The site on this 2'-5' RNA ligase from Thermanaerothrix posed a mixed chemical problem. Aromatic rings and prolines offered nonpolar surface to cover, but they lay among carboxylates, hydroxyls and histidines, which are costly to shield from water unless a binder supplies hydrogen-bond partners. The binder was a nanobody, numbered here sequentially along its chain. All structures and effects on binding were computed, and none was tested by experiment.

Target sequence: MSFAVELYFGPPAEMLVLQVWGWLAEARVSSSMRESGYRPHLSLGISDRLHLGEVVAALEQFARQYAPFPLTFSSLGVFPTPEATVYLGVTVTHFLLNFHAQFQTVFEPCTEGLWEHYRVGAWVPHCTLAFGLPSNRVPEAIAIAQRVTLPIQTQGIALGITEVSPAHSKSLRLFPLGGGAVLNPAL

Starting nanobody: QVQLVESGGGLVQAGGSLRLSCAASGSTSSINSMGWYRQAPGKQRDFLAVISIRGSTNYADSVKGRFTISRDNAKNTAYLQMNSLKVEDTAVYYCAAWKIHPPGVDYWGQGTQVTVSS

The two are predicted to dock like this:
């Protein structure tokens, strides 16, 4: 099991990403995200282990410090590993980089085995559309994703802690930006 | 965090077979996929084969039909069965592993030499 902290964004863009996941599954190009149990998101950090009580306290405080903020999806991209990932690319602003860097200052001390691709200086902000994709299916996945008009303007609205295993996820906690009550997704 | 150790390399005659093993140790619960690459002197590291934790596989065209990747999830070990070996298969063979949602390979082994003689 691994643990992720995810940034969630507003319902119109969320519904559009869910629609793309659906199109990819219906076309039999990829069902990876539709079947994952994930909510549309950006991952801010992932670790092998998490001190849950400490991170809940830290993220509750961190989330209170930020109002919902603009977030723009402006490109389609590929991580071209042999099992490729196709994603919506995020416009990288000074605010987003600083938000992520500040997040990491409170997250990393609560973790063991922080994943290197989510460290400051290595982070590529993205919203996954498909993962585990054979290289020869990447062009078809991009063609389907292009049905969506870019840019998509939305807002980051909440953080979530997710327990992650291969092929599925479980939401553990939700923290609205601007300081709402900490929500247990199971309730 | 994760250490990858290859074994099974060595000298083999053209037309022969060899089986490579890669054992993963450490924080292995986050590993989704394991694979094999090779590097001949003066060349870039080339992809050969990958297997996911669910057993799906993909191969480079150059080895399709001759090489078979498999894994034992209980042992955190991947295998590369190499048949009908050619002199051109002479290289250092590297094990690779990556987590779910990888931008790239997360872990590399130190490599094992395979030499195919005519």
């Amino acid at each position: 099991m691994s643990f992720a902290v995810e940034l969630y964004f507003g319902p119109p863009a969320e519904m559009l990403v869910l629609q793309v996941w659906g199109w990819l599954a219906e076309a039999r190009v990829s069902s990876s995200m539709r079947e994952s149990g994930y909510r549309p998101h950006l991952s801010l950090g992932i670790s092998d282990r998490l001190h849950l009580g400490e991170v809940v306290a830290a993220l509750e405080q961190f989330a209170r410090q930020y109002a919902p903020f603009p977030l723009t999806f402006s490109s389609l991209g590929v991580f071209p590993t042999p099992e490729a990932t196709v994603y919506l690319g995020v416009t990288v602003t000074h605010f987003l980089l600083n938000f992520h860097a500040q997040f990491q200052t409170v997250f990393e001390p609560c973790t063991e085995g922080l994943w290197e691709h989510y460290r400051v200086g290595a982070w590529v902000p993205h919203c996954t559309l498909a993962f585990g994709l054979p290289s020869n299916r990447v062009p078809e996945a991009i063609a389907i994703a292009q049905r969506v008009t870019l840019p998509i303007q939305t807002q980051g609205i909440a953080l979530g802690i997710t327990e992650v295993s291969p092929a599925h996820s479980k939401s553990l906690r939700l923290f609205p930006l601007g300081g709402g009550a900490v929500l247990n997704p199971a309730l | 965090q994760v250490q990858l150790v290859e074994s099974g390399g060595g000298l083999v005659q053209a037309g022969g077979s060899l089986r490579l093993s890669c054992a993963a140790s450490g924080s292995t619960s986050s590993i989704n996929s394991m694979g094999w690459y090779r590097q001949a002197p003066g060349k870039q590291r080339d992809f050969l084969a990958v297997i996911s934790i669910r057993g799906s596989t993909n191969y480079a065209d150059s080895v399709k039909g001759r090489f078979t990747i498999s894994r034992d999830n209980a042992k955190n070990t991947a295998y590369l069965q190499m048949n009908s070996l050619k002199v051109e298969d002479t290289a250092v063979y590297y094990c690779a592993a990556w987590k779910i949602h990888p931008p790239g390979v997360d872990y590399w082994g130190q490599g094992t030499q395979v030499t195919v003689s005519s």

In the starting model, the binder's F47, V50 and W98 gathered around target P82, while binder S30 and S33 hydrogen-bonded to target D48 and E83, respectively. The rest of the CDR3 loop reached target Y38, F79, W115, H117, F131, V164 and P166.

## Design 1: W98F

W98F, in CDR3, was predicted to improve binding. The tryptophan had rested against target P82, and phenylalanine kept that contact while adding target T81. The smaller aromatic ring may have fitted more closely against this target loop. The design became the current lead.

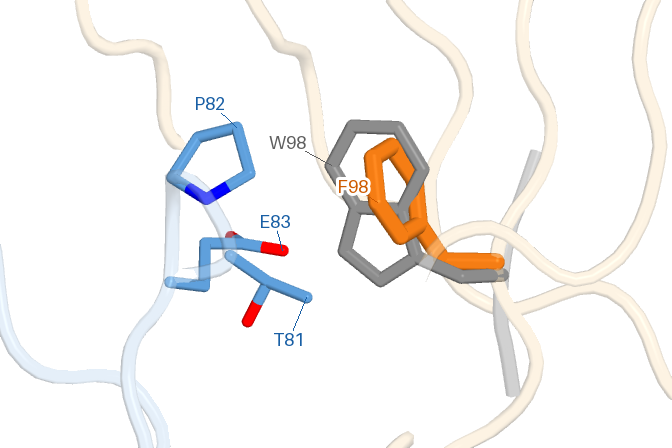
W98F beside target T81, P82 and E83, with the old side chain in gray, the new one in orange and target residues in blue. Here and below, any dashes link polar atoms that lie close in one sampled model; the text follows the consensus of the predictions, so the two can differ.

## Design 2: P102A

The CDR3 change P102A was predicted to be tolerated, with no clear gain or loss. Proline had only grazed target F79, T81 and T85, and alanine still brushed F79 and T81. Neither the proline's surface nor its rigidity appeared essential. The current lead stayed as it was.

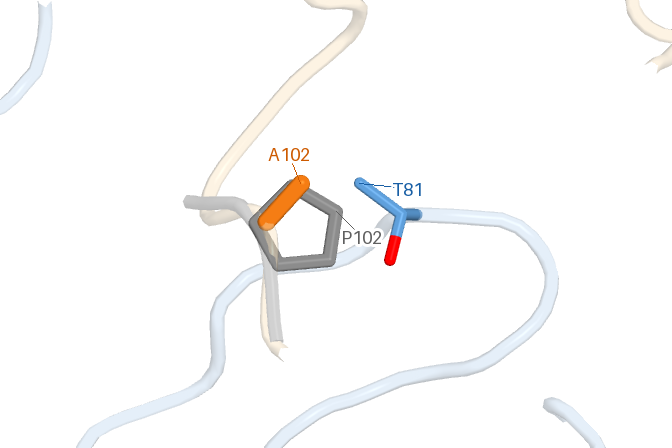
P102A next to target T81.

## Design 3: N32Y + N58Y

With N32Y in CDR1 and N58Y in CDR2, the nanobody was predicted to bind worse. Binder N32 had only skimmed target E83 and P166, whereas Y32 lay against F131 and P166. At binder position 58, a hydrogen bond to the backbone of target P82 gave way to one with S135. Binder I100 also gained target F131 and lost V164. The larger rings may have shifted the fit, but neither could be blamed alone, and both were dropped.

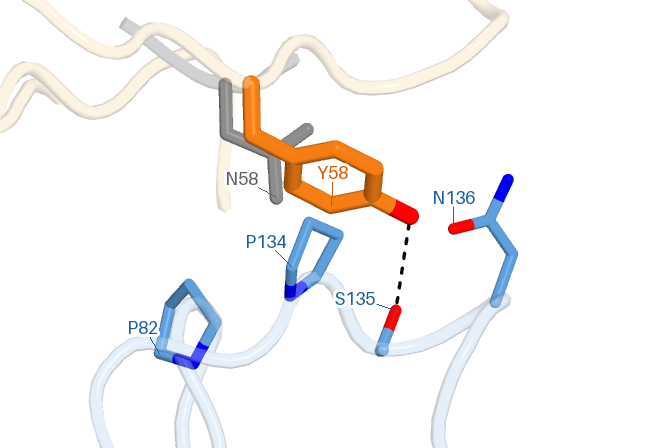
N58Y with target P82, P134, S135 and N136.

## Design 4: H101L

H101L was predicted to impair binding severely. In the current lead, this CDR3 histidine sat against target Y38 and F131, but with leucine the nanobody could not be placed reliably. Leucine is neither flat nor polar, so the result suggested that hydrophobicity alone did not suit this aromatic patch. Histidine was retained.

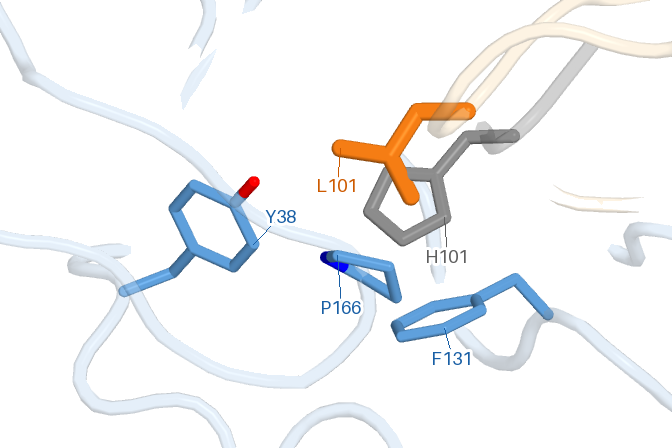
H101L near target Y38, F131 and P166.

## Design 5: N58P + D106E

The pair N58P + D106E was predicted to be highly damaging. Binder N58 had hydrogen-bonded to the backbone of target P82, and D106, in CDR3, to target H117. Proline has no side-chain amide and restricts the backbone, while glutamate holds its carboxylate farther out. Either could have mattered, but the model gave no dependable arrangement to inspect, and the pair was discarded.

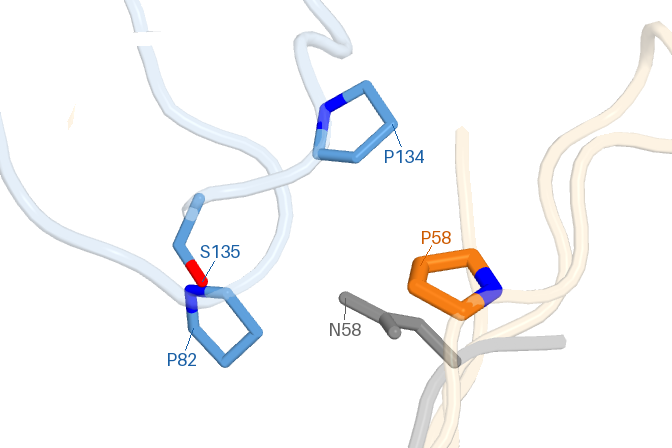
N58P alongside target P82, P134 and S135.

## Design 6: K99W

The K99W design was predicted to bind far worse. The CDR3 lysine had lain against target W115, and no convincing complex emerged once it was replaced. A slender, flexible lysine can follow an indole face and offer it a positive charge, which a bulky tryptophan may have been unable to imitate. K99 stayed.

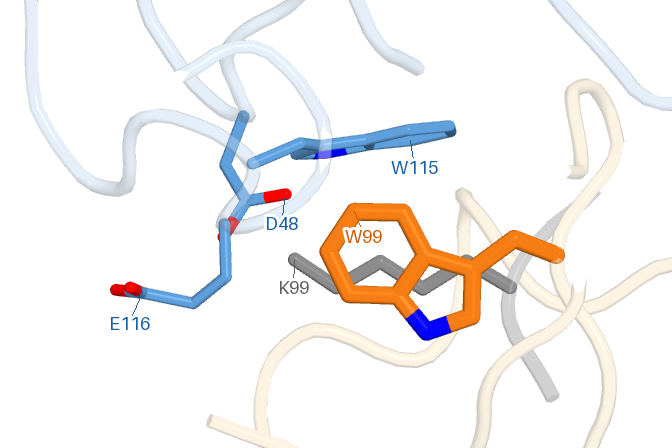
K99W with target D48, W115 and E116.

## Design 7: R54D + P102A

Together, R54D in CDR2 and P102A were predicted to be advantageous. Binder position 54 had no persistent contact with the target as either arginine or aspartate, and A102 kept only the proline's light touch on target T81. Because P102A alone had been neutral, the gain pointed to R54D, alone or in concert with the alanine. The contacts did not explain it, although a longer-range effect of the charge reversal was possible. Both changes entered the current lead.

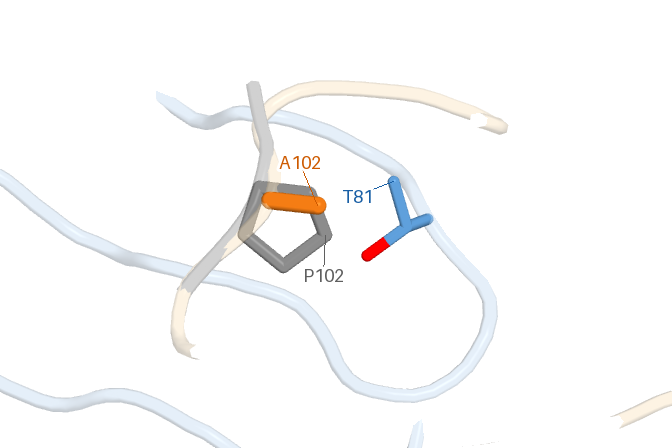
P102A beside target T81.

## Design 8: S52K + F98R + I100T

S52K + F98R + I100T was predicted to impair binding greatly. In CDR2, S52 had made only glancing contact with target E83, but in CDR3, F98 had covered target T81 and P82, and I100 had met S165 and P166. The altered nanobody had no reliable placement. Putting charged or polar groups where nonpolar ones had fitted was a plausible cause, though the changes could not be separated. None was kept.

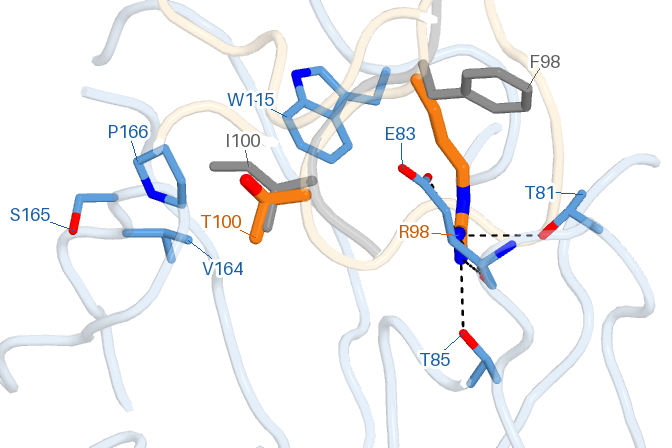
F98R and I100T among target T81, E83, T85, W115, V164, S165 and P166.

## Design 9: P103Q

P103Q, in CDR3, was predicted to improve binding. Glutamine preserved the proline's contacts with target F79 and H117 and added a hydrogen bond to Y118, although binder D106 lost its bond to target H117. A longer side chain with a polar tip apparently suited these rings and their polar groups. This design became the current lead.

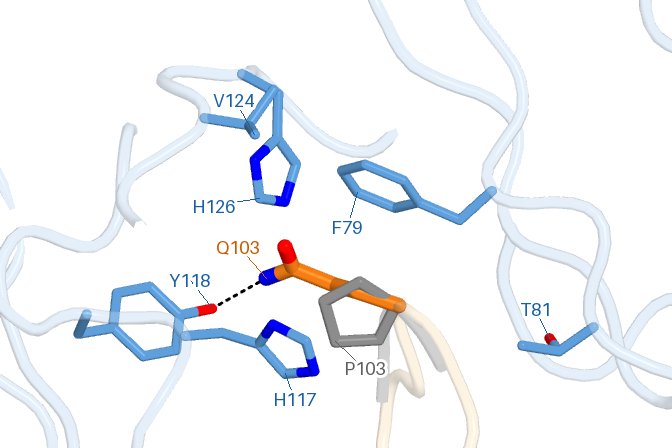
P103Q with target F79, H117, Y118 and neighboring residues.

## Design 10: I100M + H101Q + G104S

The nanobody carrying I100M + H101Q + G104S, all in CDR3, was predicted to bind better. Methionine kept the isoleucine's contacts with target W115, V164 and P166 and also reached S165. Where H101 had leaned on target Y38 and F131, glutamine hydrogen-bonded to Y38 and stayed against F131. Serine bonded to target H117, which glycine had only brushed.

Elsewhere, binder N58 gained contact with target P134, while the bonds from binder S30 to target D48 and from binder Q103 to target Y118 disappeared. The new contacts seemed to outweigh those losses, but no single change could be credited. All three were carried forward in the current lead.

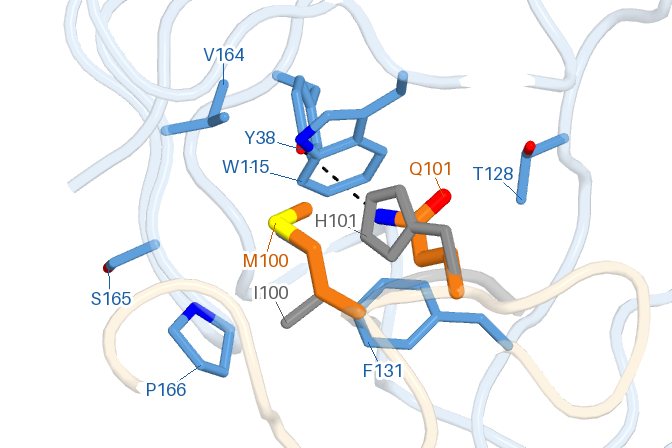
I100M and H101Q amid target Y38, W115, T128, F131, V164, S165 and P166.

## Design 11: N58K

N58K was predicted to leave binding about the same. Lysine kept the asparagine's contact with target P134 and also lay against E83, forming a salt bridge with it. The cost of desolvating the charges and ordering a flexible side chain may have canceled the attraction. The current lead kept N58.

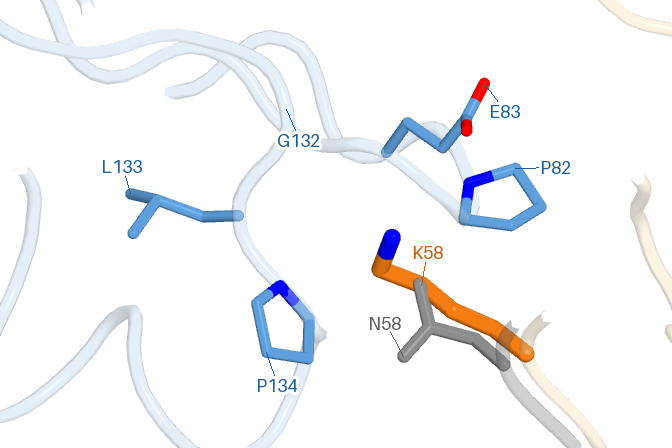
N58K near target P82, E83 and P134.

## Design 12: F98V

F98V was predicted to be very damaging. The phenylalanine had spanned target T81 and P82, and with valine the model found no trustworthy binding arrangement. A short, branched side chain probably could not fill the space occupied by the ring, despite being nonpolar. The change was rejected.

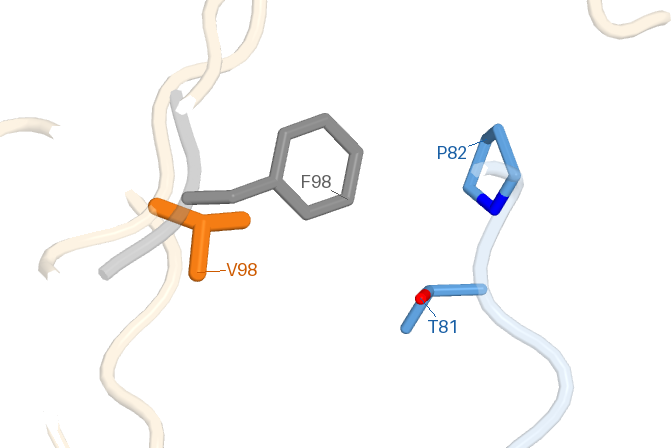
F98V, laid onto the earlier design's pose, with target T81 and P82.

## Design 13: M100F + Q101K + Q103S

The combination M100F + Q101K + Q103S was predicted to bind much worse. F100 met the same target residues as methionine had. K101 remained against target F131 but lacked the hydrogen bond to Y38. S103 still touched target F79 and now hydrogen-bonded to H117, as did binder D106. Replacing the partner of Y38 with a charged group may have been costly, although crowding at position 100 or the shorter side chain at 103 could also have contributed. The current lead was unchanged.

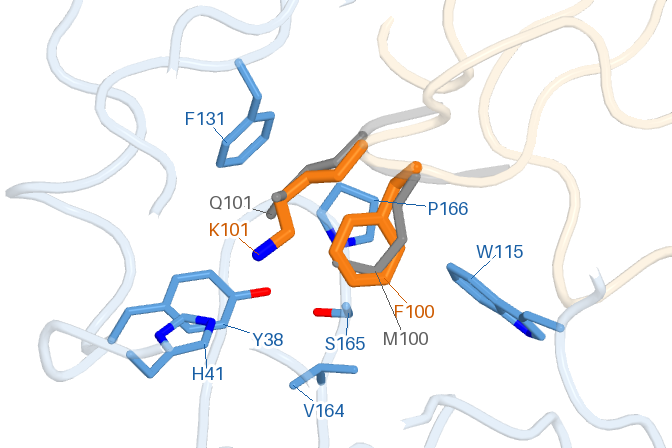
M100F and Q101K with target Y38, H41, W115, F131, V164, S165 and P166.

## Design 14: F98G

Removing the side chain through F98G was predicted to impair binding sharply. Glycine lost the ring's contacts with target T81 and P82 and made no lasting ones of its own. New hydrogen bonds, from binder S52 to target E83 and from binder Q101 to target T128, did not compensate. Like the valine result, this suggested a need for a broad ring here, and F98 was retained.

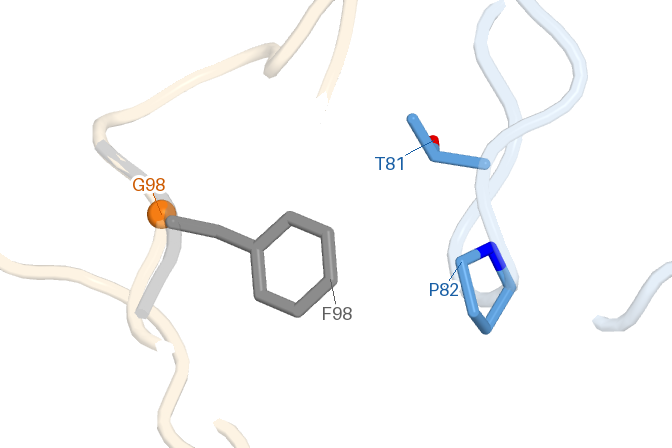
F98G beside target T81 and P82.

## Design 15: Q101T

The Q101T design was predicted to bind worse. Threonine still touched target F131 but lost the hydrogen bond to Y38, and binder N58 came away from target P134. Although polar, threonine was probably too short to engage Y38 as both histidine and glutamine had. Q101 remained in the current lead.

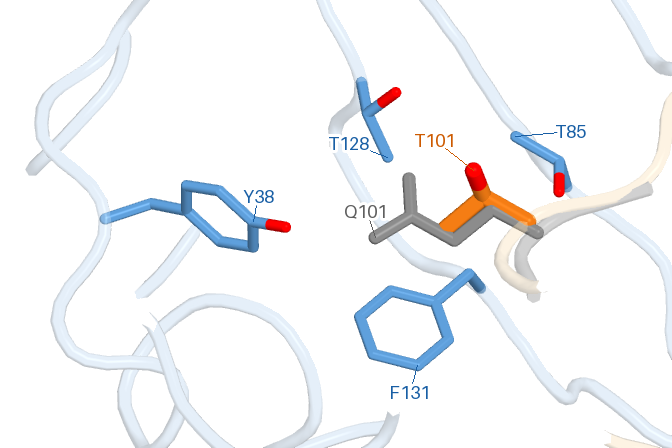
Q101T among target Y38, T85, T128 and F131.

## Design 16: S30Y + V50N + S52H

S30Y + V50N + S52H, spanning CDR1 and CDR2, was predicted to be strongly damaging. Binder S30 had only grazed target S2, D48 and W115, whereas tyrosine settled against D48 and W115 and hydrogen-bonded to D48. N50 bonded to target E83 but gave up the valine's contact with P82, and H52, like serine, scarcely reached E83. Binder Y37 gained target P82, while binder M100 lost target V164. Losing the nonpolar valine beside P82 was one possible cause, but it was not isolated. The design was set aside.

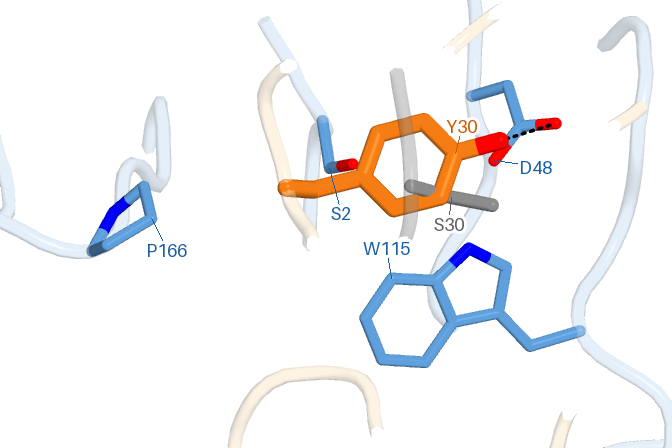
S30Y with target S2, D48, W115 and P166.

## Design 17: V50I

V50I was predicted to be tolerated without a clear benefit. Isoleucine lay against target P82 and E83 just as valine had, so the extra carbon seemed to fit without finding anything new. The current lead kept valine.

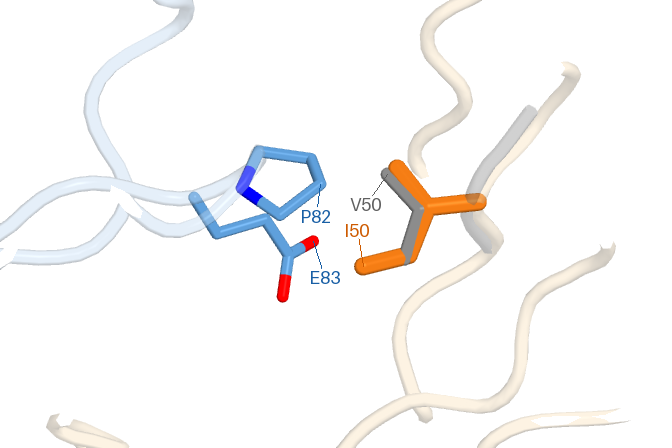
V50I next to target P82 and E83.

## Design 18: S33D

The CDR1 change S33D was predicted to impair binding. Serine had hydrogen-bonded to target E83, but aspartate made only marginal contact with it, and binder N58 lost target P134. The likely cause was the exchange of a hydrogen-bond donor for a negative charge facing another carboxylate. Serine was kept.

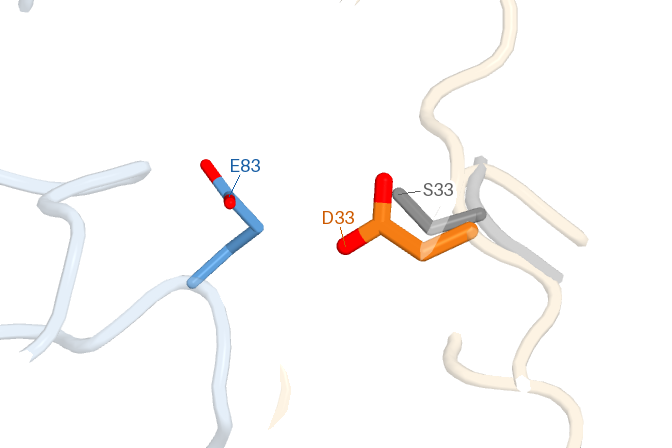
S33D beside target E83.

## The final design and the site's preferences

The best design overall was design 10, which carried R54D + W98F + I100M + H101Q + P102A + P103Q + G104S. It was predicted to bind far better than the starting nanobody, and its interface was modeled with confidence.

Final sequence: QVQLVESGGGLVQAGGSLRLSCAASGSTSSINSMGWYRQAPGKQRDFLAVISIDGSTNYADSVKGRFTISRDNAKNTAYLQMNSLKVEDTAVYYCAAFKMQAQSVDYWGQGTQVTVSS

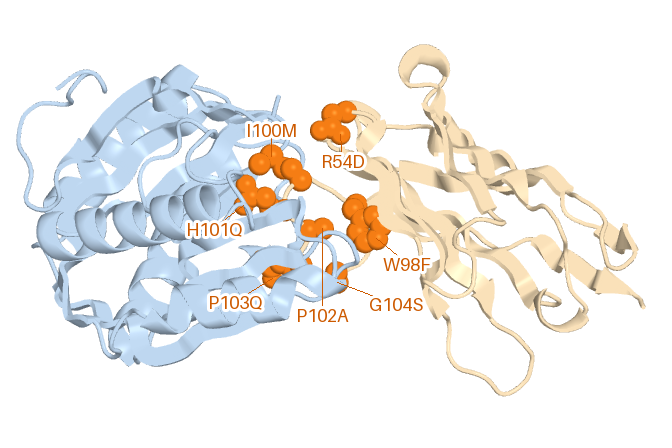
The whole final complex, with the target in pale blue, the binder in pale orange and the side chains that differ from the start as orange spheres.

Around target T81 and P82, the predictions favored nonpolar cover: an aromatic ring at binder position 98, preferably phenylalanine, supported by framework F47 and by valine or isoleucine at 50. The neighboring target E83 suited a small, neutral donor at binder position 33. Target W115 was best served by lysine at binder position 99, with methionine at 100 extending across to target V164, S165 and P166. Binder N32 and I53 also met target P166, and binder N58 met target P134.

Near the other target rings, the predictions favored neutral polar side chains with enough reach: glutamine at 101 for Y38 and F131, glutamine at 103 for F79 and H117, and serine at 104 for H117. The benefit of M100, Q101 and S104 was seen only as a set, and that of D54, alongside A102, came without steady contact.

The predictions disfavored small residues at 98, tryptophan at 99, leucine or threonine at 101, and an acid at 33. They also gave little reason to pursue extra hydrogen bonds or salt bridges for their own sake, especially at the expense of the nonpolar fit around target P82.